How does a small protein hold on to a surface where oily patches lie among charged side chains? It has to cover the hydrophobic parts, and it has to offer each polar group it buries a partner to make up for lost water. That is the problem posed by this site, a stretch of helices, strands and loops on a bacterial nucleotidyltransferase domain-containing protein.

The target sequence is: MVERLRARLPELLRVLPVRLAVLFGSYAKGTYTVASDVDLLVVYAGRPREDVFAVVKKVMALRGLEPHVYSEGEYLAVKPTIDRMIEGGVVLLRDTGNDPDQEGRPPAATAPAG

The starting design, a 76-residue minibinder, is: QKEAIEFVKKIFEEMEKAAEEGIDFLRPFRKDAAYLLEDLEEEIGNEEKFKEALAAAQILLSKSYRMYLYSIKNAQ

Folding the sequences together gives this model.
Amino acid sequence: MVERLRARLPELLRVLPVRLAVLFGSYAKGTYTVASDVDLLVVYAGRPREDVFAVVKKVMALRGLEPHVYSEGEYLAVKPTIDRMIEGGVVLLRDTGNDPDQEGRPPAATAPAG
Amino acid sequence: QKEAIEFVKKIFEEMEKAAEEGIDFLRPFRKDAAYLLEDLEEEIGNEEKFKEALAAAQILLSKSYRMYLYSIKNAQ
Repeated sequence: MVERLRARLPELLRVLPVRLAVLFGSYAKGTYTVASDVDLLVVYAGRPREDVFAVVKKVMALRGLEPHVYSEGEYLAVKPTIDRMIEGGVVLLRDTGNDPDQEGRPPAATAPAG
Repeated sequence: QKEAIEFVKKIFEEMEKAAEEGIDFLRPFRKDAAYLLEDLEEEIGNEEKFKEALAAAQILLSKSYRMYLYSIKNAQ
């Protein structure tokens, strides 16, 4: 399970700036069955998005995935509770953010002088 | 404080009922909601911590409502 999730995370990162991904619940505890849900915490950078659950489900392409998806701001507000819920989980991704602020593709003719 | 807990419980019960009716994105939030309610009940009598737990519950409720509106728009 961990290997399958880690194999798909690069694809998710192409469309969602994930900062934290944690596998928790029965799969993290080894108590799962074939019918068990796959509980995955996903924390992403930026403002809250209404489409994010559908995006994660589509990109991860995993039957029984139960994504618990929060923006960083939402996660900070619920952090004490959520950290208790995911206790003992497997951290799949932890990104401290090393991206440049200006990733846009501007026209070269308008580059500022200073 | 007890009145705020009853209000939050009622809304979370509506979320649980909706998840049982097949609203897929609400299924993981049932677990999150249960954890938040436990925090609210444990912090009765501690105004500062109860206020923090209530704010967390309001974040989940607001998030769930916006995602619900999105799902209605895209369920056609």

All structures and all shifts in binding described here come from computation, and none has been checked by experiment. The binder meets the target with its second and third helices. Each design makes one or two swaps in the running best, initially the starting sequence, and is compared with it.

What happens with glutamate in place of the binder's Asp24 and alanine in place of its Glu43? Computed binding stays about level. The longer acid at 24, on the second helix, still lies against the target's Phe53 and forms a salt bridge with its Lys57, so either length seems to serve. Position 43 has no lasting contact with the target before or after. Neither swap is kept.

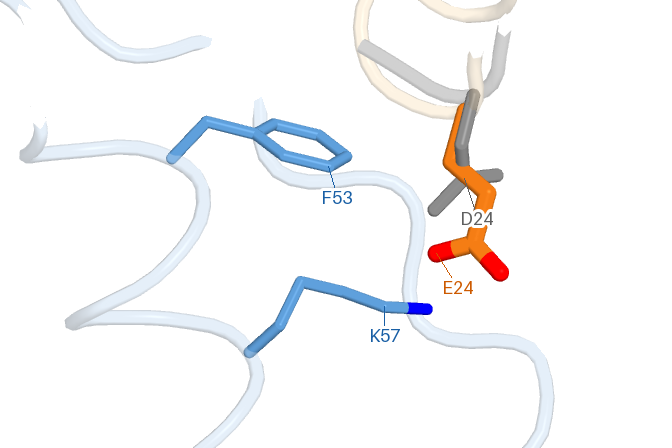
Glutamate in place of binder Asp24 near Phe53 and Lys57, with the old side chain gray, the new one orange and the target's residues blue. Dashes in these pictures mark polar contacts in a single prediction; the text counts only contacts that most of the models share.

How does the second helix take phenylalanine in place of Pro28 and tyrosine in place of Asp39? The modelled interface deteriorates. Phe28 touches the target's Phe53, Glu66 and Pro67 as proline did, but loses the contact and backbone hydrogen bond with its His68. The binder's Asp39 had a hydrogen bond to target Thr81 and a salt bridge to target Arg84, while tyrosine merely rests against target Pro80. Either loss of polar pairing could be responsible.

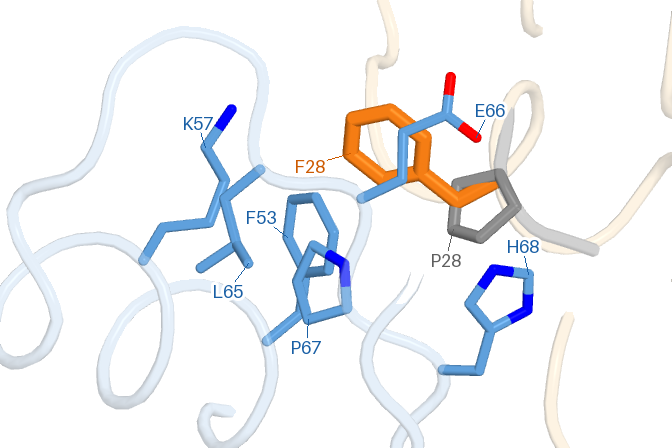
Phenylalanine in place of binder Pro28, with target Phe53, Glu66, Pro67 and His68.

Does valine in place of Ile59, on the binder's third helix, make a difference? Hardly any, by the model. Valine is one carbon smaller, yet it reaches the same Glu74, Ala77 and Val78 on a target helix. That carbon appears dispensable, and the starting design remains the running best.

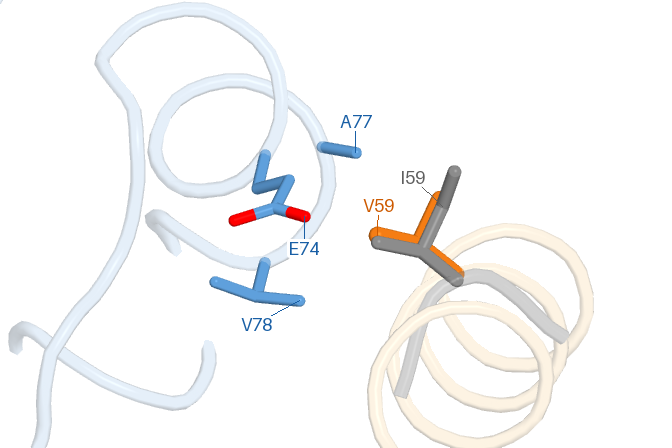
Valine in place of binder Ile59, beside target Glu74, Ala77 and Val78.

What about arginine in place of the binder's Lys31, with asparagine in place of its Asp39? This design comes out behind in the prediction. Arginine keeps the salt bridge to the target's Asp39 and adds one to its Asp37, but gives up lysine's contact with target His68 and Met85. Asparagine hydrogen-bonds to target Thr81 and Arg84, though without a charge it cannot form a salt bridge. The lost packing, the lost charge or both may outweigh the gain.

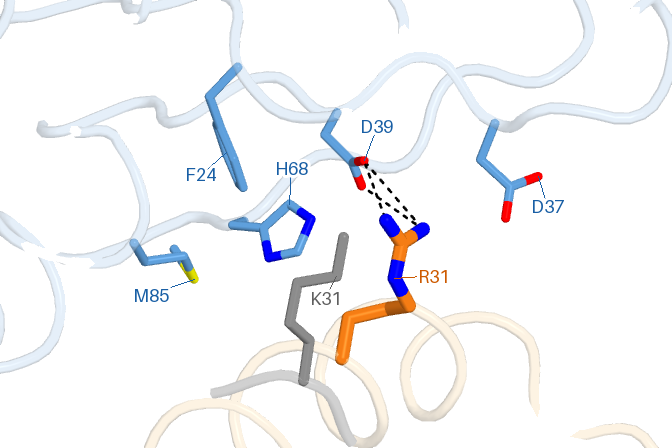
Arginine in place of binder Lys31, among target Asp37, Asp39, His68 and Met85.

Suppose valine in place of Ile59 comes with lysine in place of Arg66, also on the third helix? The prediction is essentially unchanged. Valine again preserves the old contacts. Lysine loses arginine's salt bridge to the target's Glu74 and only grazes its Glu50, which suggests that this particular bridge is not essential. Both swaps are left behind.

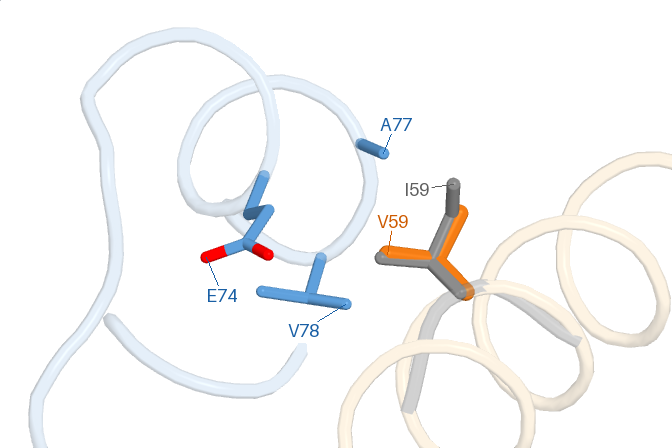
Valine in place of binder Ile59, shown with target Glu74, Ala77 and Val78.

What comes of leucine in place of the binder's Phe25 and leucine in place of its Ala53? Computed binding goes up. Leu25, on the second helix, lies against the target's Phe53 as the ring did, so this contact need not be aromatic. Leu53, on the third, just brushes target Thr81, where alanine made no regular contact. These small differences do not really explain the gain, and neither swap can claim it alone. Both enter the new running best.

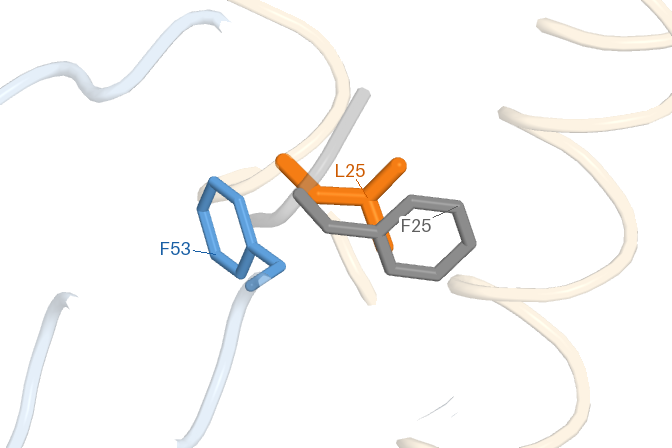
Leucine in place of binder Phe25, next to target Phe53.

How does tyrosine in place of Met67 fare on the third helix? The design is less likely to bind, by the model. Methionine touches the target's Val52, Phe53 and Val69. Tyrosine keeps the first two and trades contact with Val69 for a hydrogen bond to its backbone. Meanwhile the binder's Pro28 stops nestling against target Pro67 and His68, though it regains a backbone hydrogen bond to the latter. The rigid ring may be hard to fit without unsettling the neighbouring helix.

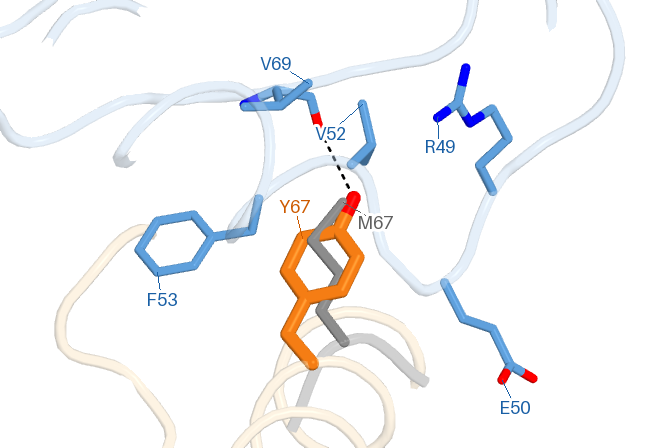
Tyrosine in place of binder Met67, with target Val52, Phe53 and Val69.

And glutamine in place of the binder's Leu36, together with glutamate in place of its Arg66? Predicted binding goes down. Glutamine, on the second helix, stays against the target's Thr81 and adds a hydrogen bond to it. Glutamate loses arginine's contact with target Glu50 and its salt bridge to target Glu74. An acid between acids is a plausible culprit, especially as lysine was tolerated there, but the glutamine may share the blame.

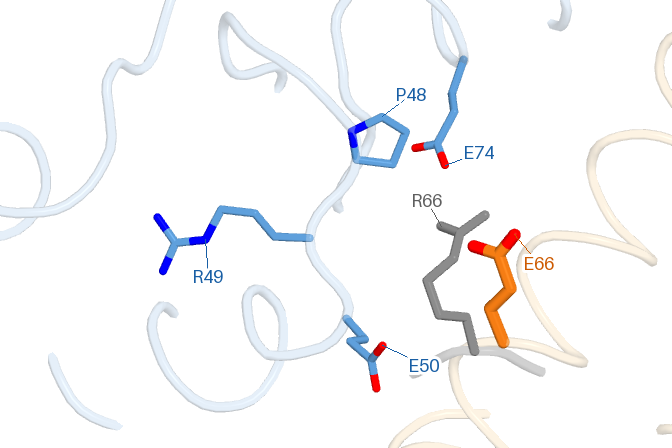
Glutamate in place of binder Arg66, near target Glu50 and Glu74.

What does alanine in place of Leu60 do to the third helix's grip? The modelled interface gets worse. Both side chains only skim the target's Tyr70, and although the binder's Arg66 slips away from target Glu50, the contacts offer no clear explanation. Leucine may help support the binder's own fold.

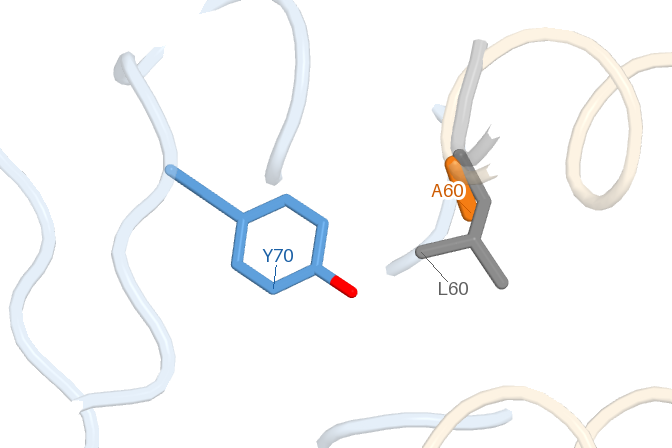
Alanine in place of binder Leu60, beside target Tyr70.

What follows from tyrosine in place of the binder's Lys31 and threonine in place of its Lys63? The pair falls behind in the prediction. In the running best, Lys31 forms salt bridges with the target's Asp37, Asp39 and Glu66. Tyrosine lies against target Phe24, His68 and Met85 but offers those acids no charge. On the third helix, Lys63 stretches along target Tyr70 and Glu74 and hydrogen-bonds to the backbone of target Val69, whereas the short threonine manages only a hydrogen bond to Glu74. Either trade could be costly.

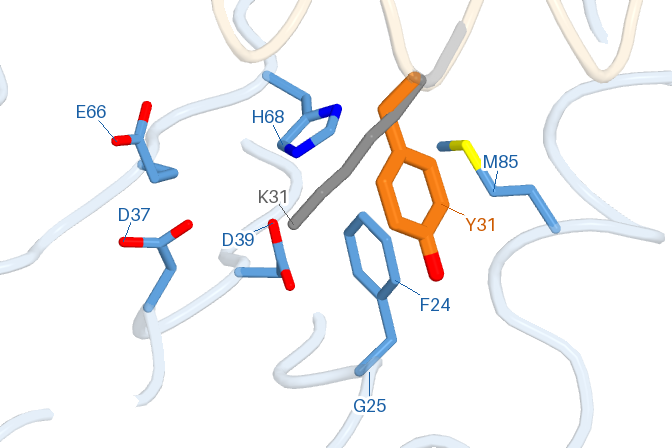
Tyrosine in place of binder Lys31, among target Phe24, Asp37, Asp39, Glu66, His68 and Met85.

What if the third helix carries glutamate in place of its own Tyr70? Computed binding drops. The tyrosine ring lies over the target's Glu50 and Asp51 without bringing any charge. Glutamate still touches Glu50 but leaves Asp51, and it sets one negative charge close to another. Repulsion and reduced coverage are the likely reasons.

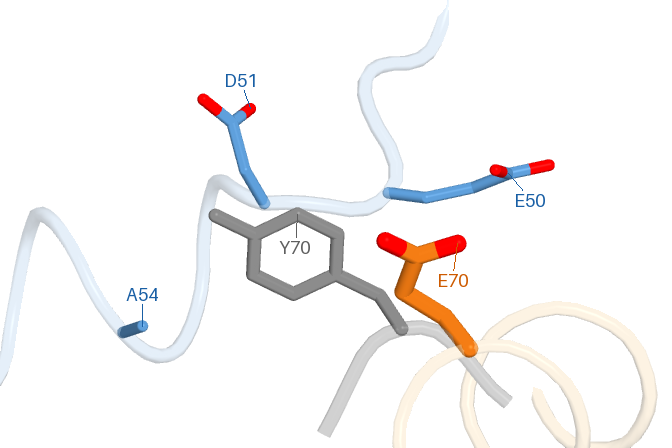
Glutamate in place of binder Tyr70, with target Glu50, Asp51 and Ala54.

How do leucine in place of the binder's Tyr35 and methionine in place of its Lys63 work out? The model finds this design less likely to bind. Leu35, on the second helix, retains the backbone hydrogen bond with the target's Arg84 and the contact with its Met85, but no longer lies along the arginine. Methionine follows lysine's path past target Tyr70 and Glu74, yet has no amine to bond with the backbone of target Val69. Each swap removes something, and their effects cannot be separated.

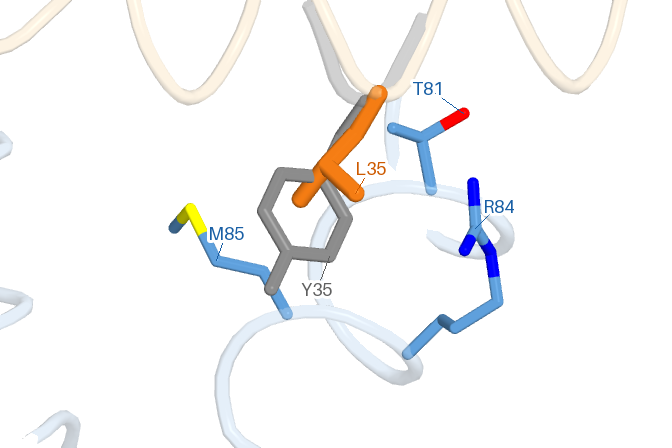
Leucine in place of binder Tyr35, near target Thr81, Arg84 and Met85.

What is the effect of leucine in place of Ile59 and phenylalanine in place of Lys63, a turn apart on the third helix? The modelled interface deteriorates sharply. Leucine keeps isoleucine's contacts with the target's Glu74 and Ala77. Phenylalanine presses against target Val69, Tyr70 and Glu74, but lacks lysine's hydrogen bond to the backbone. A bulky ring covering polar groups it cannot satisfy is the likelier cause, though leucine's different branching may contribute.

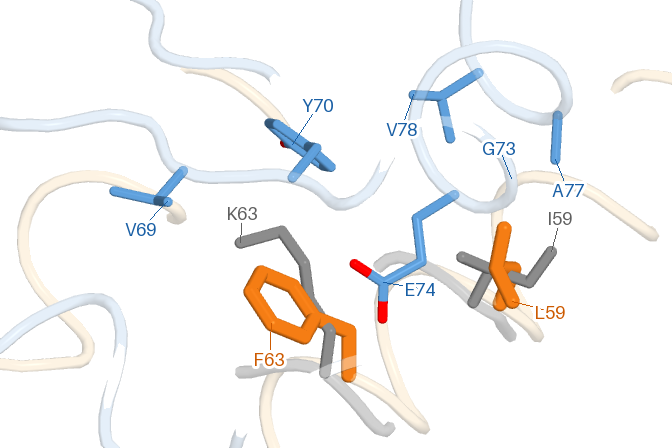
Phenylalanine in place of binder Lys63 and leucine in place of binder Ile59, with target Val69, Tyr70, Glu74 and Ala77.

How does arginine in place of Ala56 sit on the same helix? It comes out far behind in the prediction. Alanine's methyl group meets the target's Val78. Arginine touches both Val78 and Pro80 but finds no salt bridge, and the binder's Ile59 and Arg66 each lose a target contact. A long, charged side chain probably crowds a close hydrophobic fit.

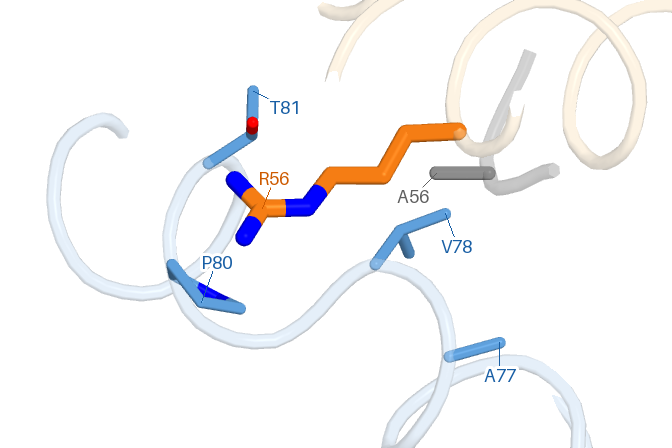
Arginine in place of binder Ala56, beside target Val78 and Pro80.

What about glutamine in place of that same Ala56, with proline in place of the binder's Arg66? Computed binding falls steeply, and the model cannot place the binder on the target with any certainty, so no new contacts can be read. Glutamine may crowd target Val78. Proline cannot pair with target Glu74 as arginine did, and it tends to kink a helix. Either could be enough.

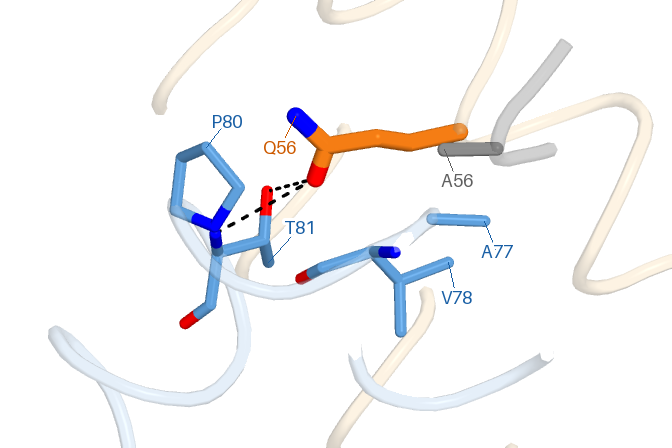
Glutamine in place of binder Ala56, with target Ala77, Val78, Pro80 and Thr81.

What happens when serine in place of the binder's Pro28 accompanies tyrosine in place of its Met67? The modelled interface improves. Serine gives up proline's contact with the target's Phe53 and Glu66, stays against its His68 and hydrogen-bonds to the backbone of its Pro67. Tyrosine now keeps all of methionine's contacts, reaches target Glu50 and hydrogen-bonds to the backbone of target Val69. Since tyrosine alone was predicted to hurt, serine makes the difference in this setting, perhaps by letting both helices settle. Serine alone is untested, and the two go into the running best together.

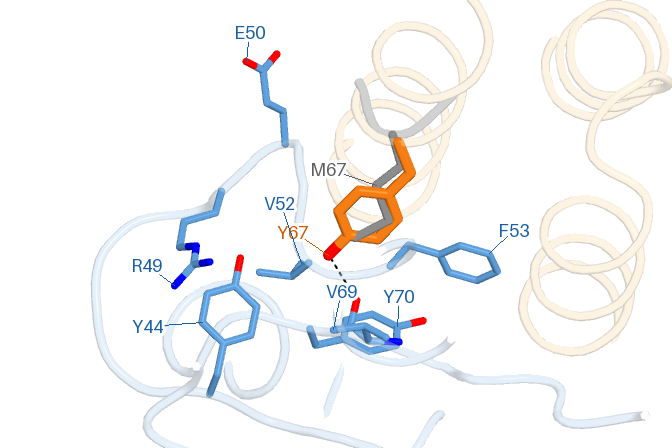
Tyrosine in place of binder Met67, among target Glu50, Val52, Phe53 and Val69.

Does aspartate in place of Gly22, in the loop before the binder's second helix, change anything? Yes, computed binding rises. Glycine made no persistent contact, while aspartate forms a salt bridge with the target's Lys57, which also pairs with the binder's Asp24. More negative charge beside that lysine is the likely benefit, and the swap is kept.

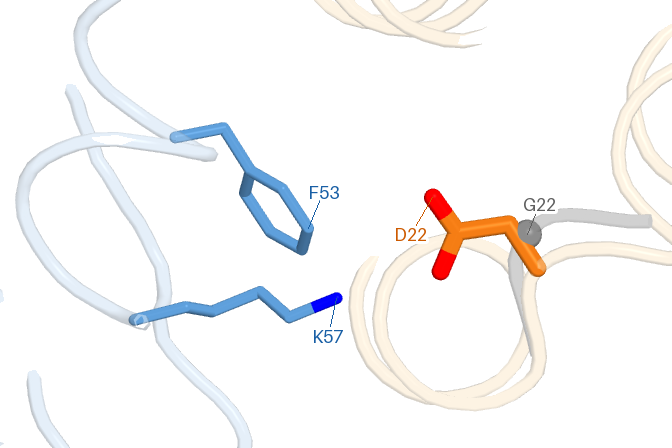
Aspartate in place of binder Gly22, near target Phe53 and Lys57.

That design is the best overall. It carries Asp22, Leu25, Ser28, Leu53 and Tyr67, has a confidently modelled interface and comes out far ahead of the start in the prediction.

Its sequence is: QKEAIEFVKKIFEEMEKAAEEDIDLLRSFRKDAAYLLEDLEEEIGNEEKFKELLAAAQILLSKSYRYYLYSIKNAQ

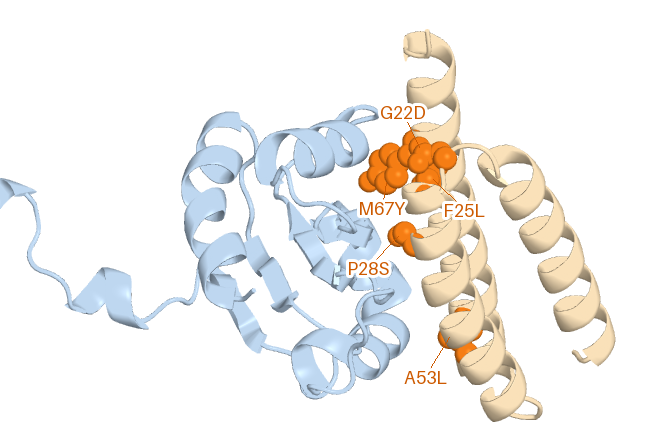
The final complex, with the target pale blue, the binder pale orange and the side chains that differ from the start as orange spheres.

So what does this target want? The predictions favor matching its charges. That means acids at binder positions 22 and 24 for target Lys57, acids at 38 and 39 for target Arg84, lysine at 31 facing the acids around target Asp39, and a basic residue at 66 near target Glu50 and Glu74. They also favor hydrogen bonds to the target's backbone, from the binder's Lys63 and from Ser28 and Tyr67 used together. The binder's Asp32, never varied, bonds to target His68 and Tyr70.

Around these, the favored binder has leucine at 25 against target Phe53, paired with leucine at 53. It keeps a small alanine at 56 and isoleucine or valine at 59 by target Val78, leucine at 60, and tyrosines at 35 and 70 to cover target Arg84 and Glu50 respectively. The predictions argue against a large polar side chain at 56 and an acid at 70. Less firmly, because these swaps came in pairs, they argue against an acid or proline at 66, and against giving up the binder's Lys31, Asp39 or Lys63.